An antibody against this site on a polyhydroxyalkanoic acid system family protein, from the Terrabacteria group, faces a mixed chemical surface. Aromatic rings and prolines lie beside lysines, an asparagine and exposed backbone groups, so a binder has to cover nonpolar surface without stranding the polar atoms nearby.

Target sequence: MPKSTVTVPHTLGKEEALNRLTGLLSQAKAQYGDRITDVHENWTESGGTFSFKAMNFTICGSLDVTDTDVEINGEYPWAAKPFQGTIEATLRERAERLLA

Starting antibody Fv: VH: DVQLQESGPSLVKPSQTLSLTCSVTGDSVASNYWSWIRKFPGNRLEYMGFVGIDGETDYNPSLKSRISITRDTSKNQYYLDLNSVTTEDTATYYCANFYLEYWGQGTLVTVSA VL: DIVLTQSPATLSVTPGNSVSLSCRASQSVSRYLHWYQQKSHESPRLLIKYGSELHSGIPSRFSGSGSGTDFTLSINSVETEDFGMYFCQQSLIFPATFGGGTKLEIK

A model of the two together, with the target as the first chain:
């Protein structure tokens, strides 16, 4: 599985950043309608894991949250390669807005 | 109605570089990902690699030191260069889109002294 | 690389009968398995994508099933135009790989 990483800096501290990031995928689903389904999230004290289905692809990953950064790691089927840049840009934009 | 057309020599000598062109109509080379595939005698198909948006490439590890895939977006074409060929590179070469839905007609390239 | 093993290598059938072609992957490819037809002197033609989704313009007598490691292409009531080579192809892990093919021929 291809892997990618998106890192977003913030000034909120770990606890506030994590609180804002809960529901990130659910908010993205609201924006993109039925193109994102089967959303699963599991949150911990320092991040979480997630999976969702976008069109024909299942995407899995994790978040690691520190006092200064959020690191979003994802795994994609190779068939999703043409969409990797769009997915990364969307996740970056949404995380930046939530963490502002 | 995407159409792809391979062109290039049908005969190449060992140790030379095999160079092929794919001409694309009905879609933009600049905005998508594009593949090269070959079929050996005996019906074995091999995915060779791709070129994509911003000129991004990746190649089958079996070819990585010998293969180059490039593009010219002003001509709406992309290219295959395979260096240091041997008779084992004799195959029908196809260009196709990334998802392998649209294929060119294929061009047989024979590597022979 | 993921190895795709197709069986049988050759399948002889009388037009009007139904057939099934097998593709087995060396490790799970989930649903990222596709089927192609290739007739002599033609380019491959996509038939089935993502295990079971019929590609646009393909006759409904073609169908696909399976997920993970075991996949089947079925042709209900084979027509004379269906004879030729059939390949499976996986798109989960780079590089994409193809099976060795099944030749469908007239009995």
């Amino acid at each position: 599985m291809p892997k990618s990483t998106v890192t977003v800096p913030h000034t909120l501290g770990k606890e506030e950043a994590l609180n804002r990031l809960t529901g990130l995928l659910s908010q993205a689903k609201a924006q993109y309608g039925d193109r994102i389904t089967d959303v699963h999230e599991n949150w911990t004290e320092s991040g979480g894991t997630f999976s969702f289905k976008a069109m024909n692809f299942t995407i899995c990953g994790s978040l690691d949250v520190t006092d200064t950064d959020v690191e979003i790691n994802g795994e994609y089927p190779w068939a999703a390669k043409p969409f990797q840049g769009t997915i990364e840009a969307t996740l970056r934009e949404r995380a930046e807005r939530l963490l502002a | 109605d995407v159409q792809l057309q391979e062109s290039g020599p049908s005969l190449v000598k060992p140790s030379q570089t095999l160079s092929l062109t794919c001409s694309v109509t009905g879609d933009s080379v600049a905005s998508n990902y594009w593949s090269w595939i070959r079929k050996f005698p005996g019906n074995r198909l091999e995915y060779m690699g791709f070129v994509g948006i911003d000129g991004e490439t990746d190649y089958n590890p079996s070819l990585k030191s010998r293969i180059s895939i490039t593009r010219d977006t002003s001509k709406n074409q992309y290219y295959l260069d395979l260096n240091s060929v041997t008779t084992e590179d004799t195959a029908t070469y196809y260009c196709a889109n990334f998802y392998l839905e649209y294929w060119g007609q294929g061009t047989l390239v024979t590597v022979s002294a | 690389d993921i190895v795709l093993t197709q069986s049988p290598a050759t399948l002889s059938v009388t037009p009007g009968n139904s057939v099934s072609l097998s593709c087995r992957a060396s490790q799970s490819v989930s649903r990222y398995l596709h089927w192609y037809q290739q007739k002599s002197h033609e380019s491959p033609r996509l038939l089935i994508k993502y295990g079971s989704e019929l590609h646009s313009g393909i006759p409904s007598r073609f169908s696909g099933s399976g997920s993970g490691t075991d996949f089947t292409l079925s042709i209900n009531s084979v027509e004379t135009e269906d004879f030729g080579m059939y390949f499976c192809q996986q798109s989960l892990i780079f590089p994409a790989t193809f099976g060795g093919g099944t030749k469908l021929e007239i009995k």

Numbering is sequential along each chain. Binder residues carry the prefix VH or VL, and unprefixed residues belong to the target. Initially, VH and the third VL loop surround the helical stretch from Trp78 to Pro82, while the other VL loops face Asn56, Phe57 and Thr58. All structures and effects on binding described here come from computation, not experiment. Each variant is compared with its parent, the best design up to that point.

## VL I93T

With VL I93T, the variant outperforms the starting design in silico and becomes the parent. Isoleucine and threonine both only graze Met1 and Trp78. A smaller, polar side chain may suit this peripheral position, but the contacts do not explain the gain.

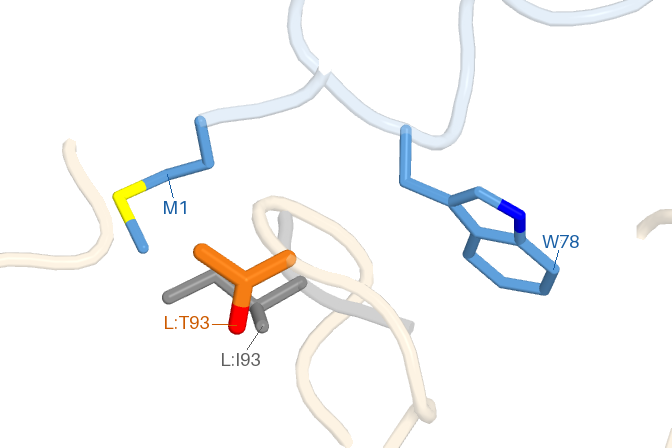
VL I93T beside Met1 and Trp78, with the old side chain gray, the new one orange and target residues blue. These views use one predicted model apiece and draw its polar contacts as dashes; some don't hold up in repeat predictions, and the text doesn't count them.

## VH F98L and VL T93L

Combining VH F98L with VL T93L gives a variant that greatly underperforms in silico, with no reliable bound arrangement. In the parent, VH Phe98 lies against Trp78, Ala79, Lys81 and Pro82, whereas VL Thr93 hardly meets the target. Losing the broad aromatic face is the likelier cause, although neither replacement is isolated.

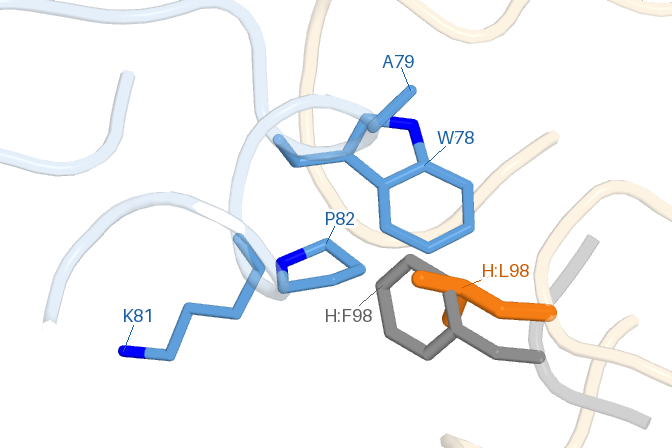
VH F98L with Trp78, Ala79, Lys81 and Pro82.

## VL Y32W

The single replacement VL Y32W underperforms by a wide margin in silico. VL Tyr32 hydrogen-bonds to the backbone of Asn56 and Thr58 while resting against Phe57 and Pro77. With tryptophan, the complex cannot be modelled confidently, plausibly because the indole is bulkier and lacks the hydroxyl.

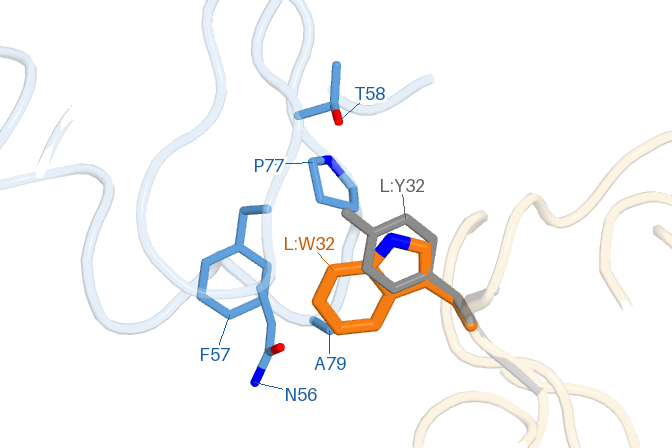
VL Y32W laid onto the parent's pose, near Asn56, Phe57, Thr58 and Pro77.

## VL Y50H and VL F94M

Together, VL Y50H and VL F94M underperform the parent in silico. The histidine still meets Asn56 and the methionine still meets Trp78, but VH Phe98 loses contact with Lys81, as does VH Tyr99 with Pro82. The original VL rings may therefore help seat VH against the helix.

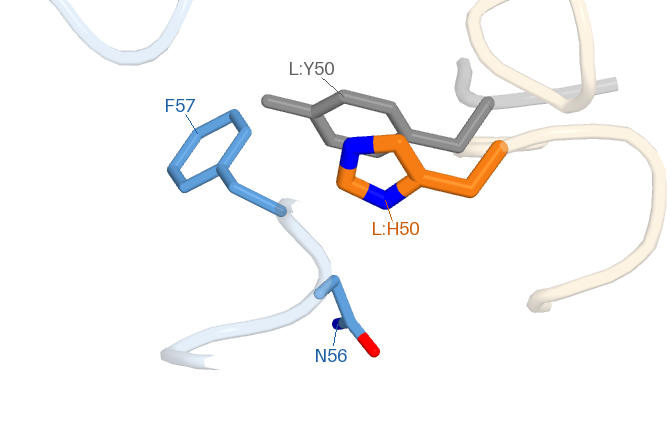
VL Y50H beside Asn56 and Phe57.

## VH F98Y and VL Y32F

The variant carrying VH F98Y and VL Y32F severely underperforms in silico and cannot be placed reliably on the target. One replacement adds a hydroxyl to the ring lying against Trp78 and Pro82, and the other removes the hydroxyl that bonds to the backbone of Asn56 and Thr58. Either could leave a buried polar group without a partner.

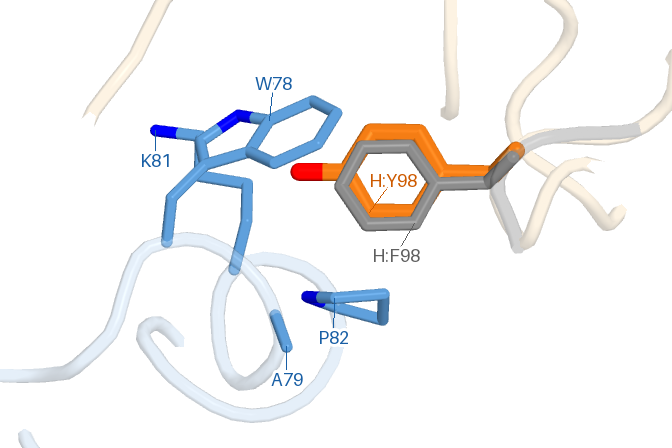
VH F98Y superimposed on the parent's pose, with Trp78, Ala79, Lys81 and Pro82.

## VH E56D and VL E53Q

VH E56D paired with VL E53Q outperforms the parent in silico, and both are carried forward. The shorter VH Asp56 preserves the salt bridge to Lys81, while VL Gln53 hydrogen-bonds to Asn56, which the glutamate scarcely reaches. The gain could reflect this new bond, a less flexible salt bridge, or both.

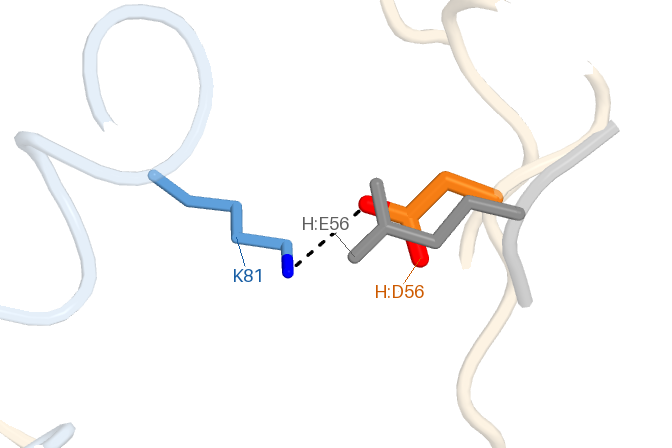
VH E56D next to Lys81.

## VH Y33A and VL Y32A

Introducing VH Y33A and VL Y32A makes the design underperform drastically in silico. The parent's VH Tyr33 touches Lys81 and Pro82, and its VL Tyr32 covers Phe57 and Pro77 while bonding to the Thr58 backbone. Methyl groups presumably cannot fill these spaces, and no dependable complex emerges.

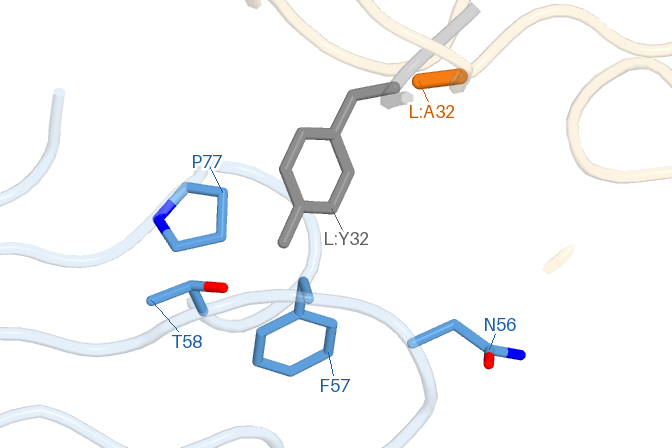
VL Y32A with Asn56, Phe57, Thr58 and Pro77.

## VL R31N

VL R31N performs about as well as the parent in silico and is not retained. VL Arg31 lies against Asn56 and bonds to its backbone, but also sits near the positively charged Lys53. Asparagine makes no persistent contact, so relief from repulsion may offset the lost interactions.

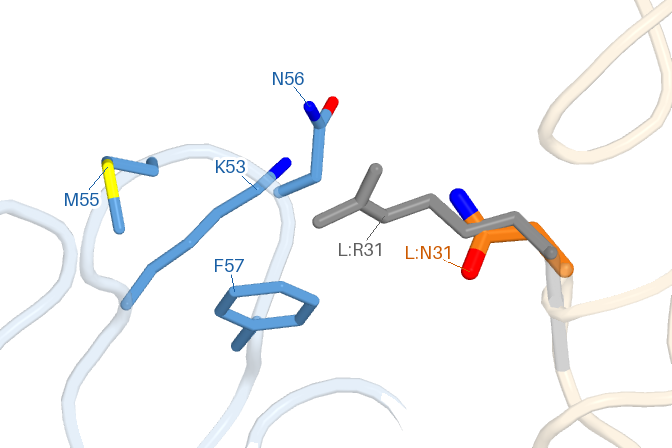
VL R31N near Lys53, Met55, Asn56 and Phe57.

## VH D56W and VL Y50T

When VH D56W accompanies VL Y50T, the variant underperforms heavily in silico, and its placement is uncertain. Tryptophan puts a bulky neutral ring where a carboxylate pairs with Lys81, and threonine removes the ring that covers Asn56. Either change could be responsible.

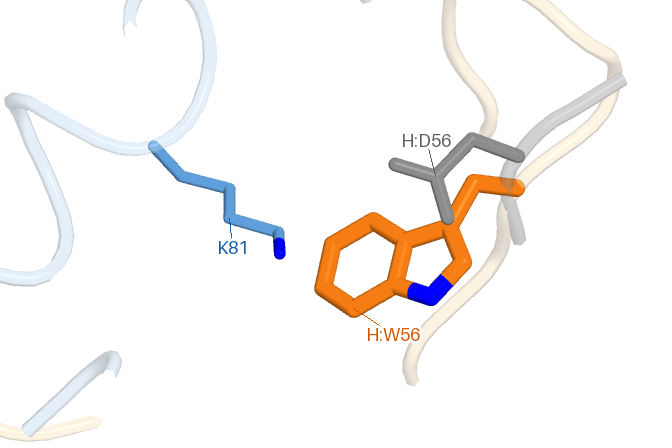
VH D56W beside Lys81.

## VL Y32L and VL Y50S

VL Y32L and VL Y50S jointly underperform the parent by a large margin in silico. The two tyrosines cover Asn56, Phe57 and Pro77, and without them no convincing complex is predicted. Leucine cannot supply the side-chain hydrogen bond to the Thr58 backbone, and serine is probably too short to cover Asn56.

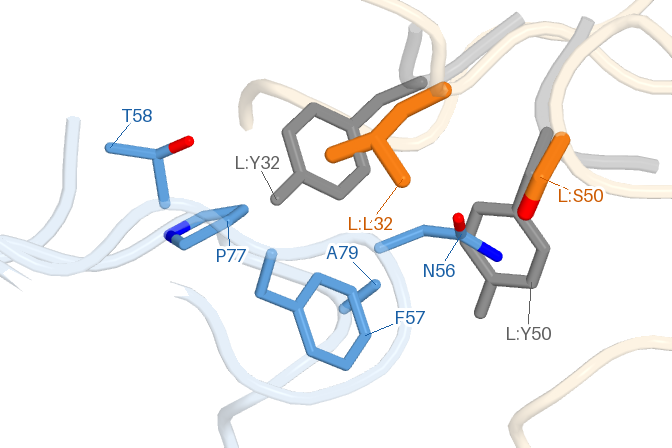
VL Y32L and VL Y50S with Asn56, Phe57, Thr58, Pro77 and Ala79.

## VH Y99F and VL S91T

The variant bearing VH Y99F and VL S91T outperforms in silico and becomes the parent. VH Phe99 gives up a hydrogen bond to the Ala79 backbone and settles against Pro82 and Phe83. VL Thr91 keeps its backbone bond to Ala79 and adds packing with Trp78 and Ala79, while VL Arg31 gains a hydrogen bond to Thr58. Fuller nonpolar coverage of the helix is a reasonable explanation, though neither replacement can be credited alone.

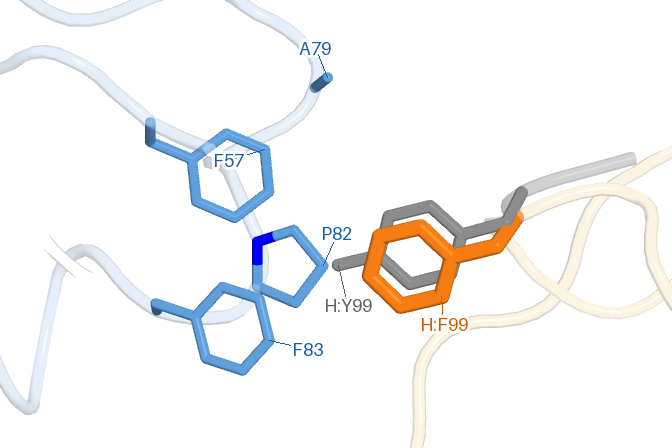
VH Y99F among Phe57, Ala79, Pro82 and Phe83.

## VH Y33W

After VH Y33W, performance in silico is essentially unchanged, and tyrosine stays. Both rings meet Pro82, but the variant loses the VH Phe98 contact with Lys81 and the VL Arg31 bond to Thr58. A larger ring apparently offers no net benefit.

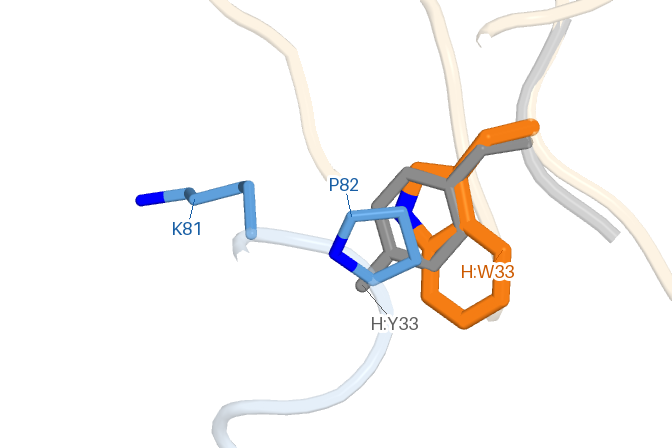
VH Y33W beside Lys81 and Pro82.

## VH F99H and VL Q53S

VH F99H with VL Q53S roughly matches the parent in silico, and neither is kept. Histidine maintains contact with Pro82 and Phe83 and restores the bond to the Ala79 backbone, whereas serine loses the bond to Asn56. The effects may cancel, or both may be small.

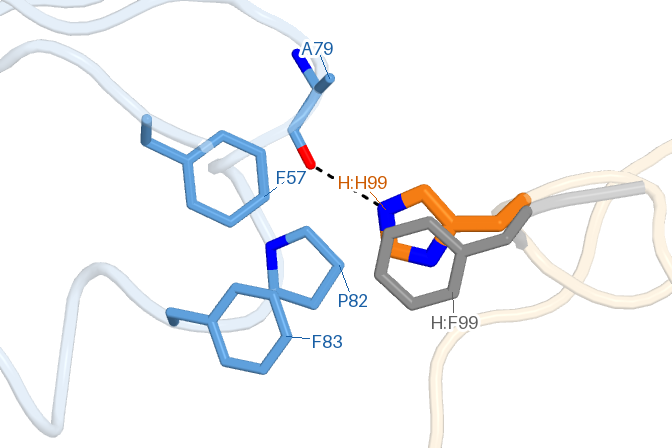
VH F99H with Phe57, Ala79, Pro82 and Phe83.

## VH Y33T

The replacement VH Y33T leaves the design about level with its parent in silico and is not adopted. Threonine still reaches Pro82, suggesting that a ring is unnecessary here. However, VH Asp56 and VH Phe98 disengage from Lys81, and VH Phe99 from Pro82. The contacts do not explain why these losses cost so little.

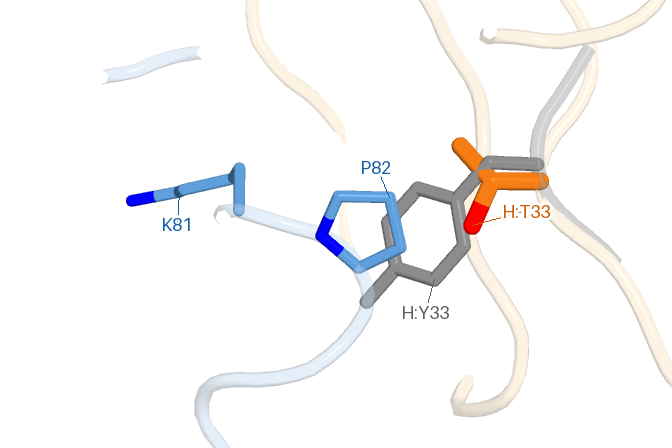
VH Y33T near Lys81 and Pro82.

## VH Y33G and VL Q53E

With VH Y33G and VL Q53E, the design underperforms in silico. Glycine abandons Pro82, while glutamate keeps the hydrogen bond to Asn56. VH Asp58 gains a bond to Trp78, but the Lys81 salt bridge, the VH Phe99 contact with Pro82 and the VL Arg31 bond to Thr58 disappear. Uncovering Pro82 may be the cost, although the added negative charge could also contribute.

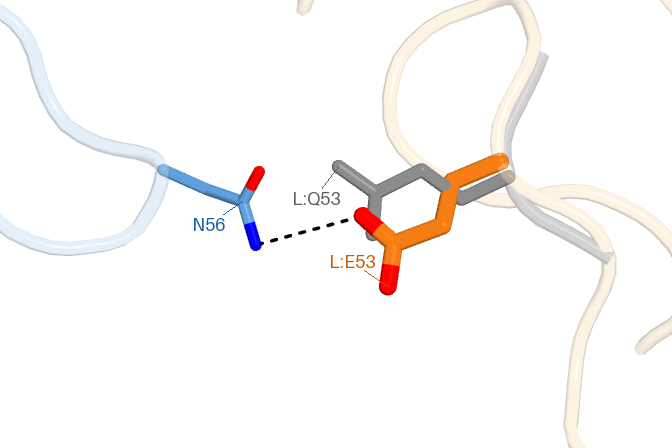
VL Q53E next to Asn56.

## VL Y32H and VL Q53H

Pairing VL Y32H with VL Q53H yields a variant that underperforms sharply in silico and has no trustworthy bound model. Histidine is probably too short to reproduce the bonds from VL Tyr32 to the Asn56 and Thr58 backbone while covering Phe57 and Pro77. The bond from VL Gln53 to Asn56 may also suffer.

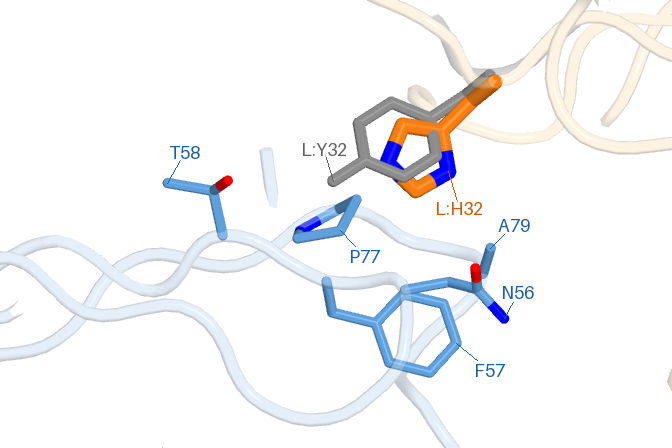
VL Y32H overlaid on the parent's pose, with Asn56, Phe57, Thr58 and Pro77.

## VL Y32W in the current parent

Applied to the current parent, VL Y32W again underperforms greatly in silico, leaving the bound arrangement unresolved. The intervening replacements evidently do not compensate for disturbing the tyrosine's backbone bonds and its fit against Phe57 and Pro77.

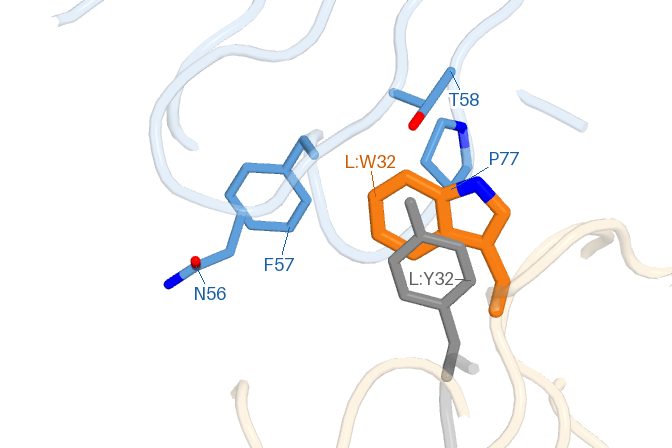
VL Y32W beside Asn56, Phe57, Thr58 and Pro77.

## VH Y33L and VH F50W

The combination of VH Y33L and VH F50W underperforms the parent in silico. Leucine still meets Pro82, and tryptophan inherits the contacts with Trp78 and Lys81, but the VH Asp56 salt bridge is lost. Because VH Y33T loses that bridge without a clear penalty, a poorer fit of either new side chain may also be involved.

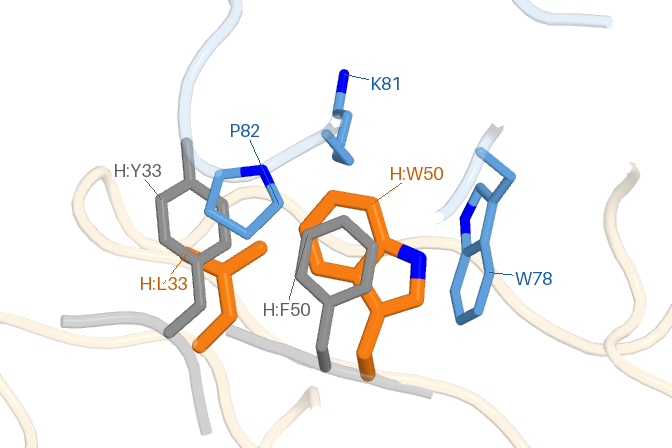
VH F50W and VH Y33L with Trp78, Lys81 and Pro82.

## The resulting design

The best design is the variant that introduces VH Y99F and VL S91T, and it also carries VL I93T, VH E56D and VL E53Q. It far outperforms the starting Fv in silico, although its interface is predicted with only moderate confidence.

Final sequence: VH: DVQLQESGPSLVKPSQTLSLTCSVTGDSVASNYWSWIRKFPGNRLEYMGFVGIDGDTDYNPSLKSRISITRDTSKNQYYLDLNSVTTEDTATYYCANFFLEYWGQGTLVTVSA VL: DIVLTQSPATLSVTPGNSVSLSCRASQSVSRYLHWYQQKSHESPRLLIKYGSQLHSGIPSRFSGSGSGTDFTLSINSVETEDFGMYFCQQTLTFPATFGGGTKLEIK

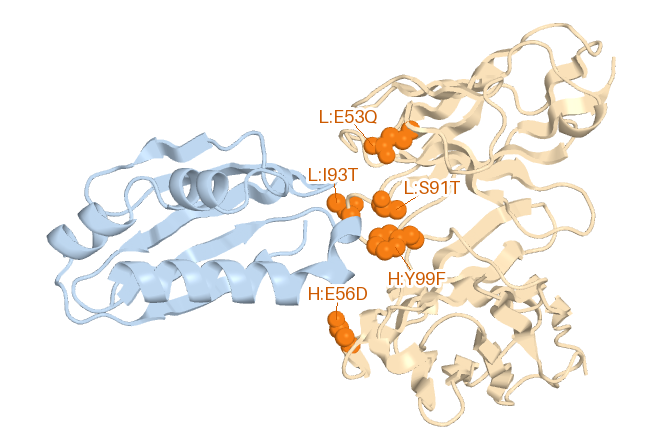
The whole final complex, with the target pale blue, the binder pale orange and side chains that differ from the start as orange spheres.

The predictions most clearly favor tyrosine at VL 32, where one side chain combines backbone hydrogen bonding with coverage of Phe57 and Pro77. Every variant that replaces it fares far worse, though only tryptophan is tested alone. Around the helix, they favor nonpolar packing from VH Phe98, VH Phe50 and VL Phe94, extended by VH Phe99 and VL Thr91 together, with backbone bonds from VL Thr91 and VL Leu92 to Ala79 and Trp78.

At the polar margins, the favored combination is a short acid at VH 56 facing Lys81, with VL Gln53 and the ring of VL Tyr50 facing Asn56. Threonine is preferred to isoleucine at VL 93. VL 31 tolerates asparagine, and VH 33 accepts tryptophan or threonine, both of which still reach Pro82. Largely on the evidence of paired replacements, the predictions argue against altering VH Phe98, shrinking VL Tyr50, removing the VH 33 side chain, or placing tryptophan at VH 50 or VH 56.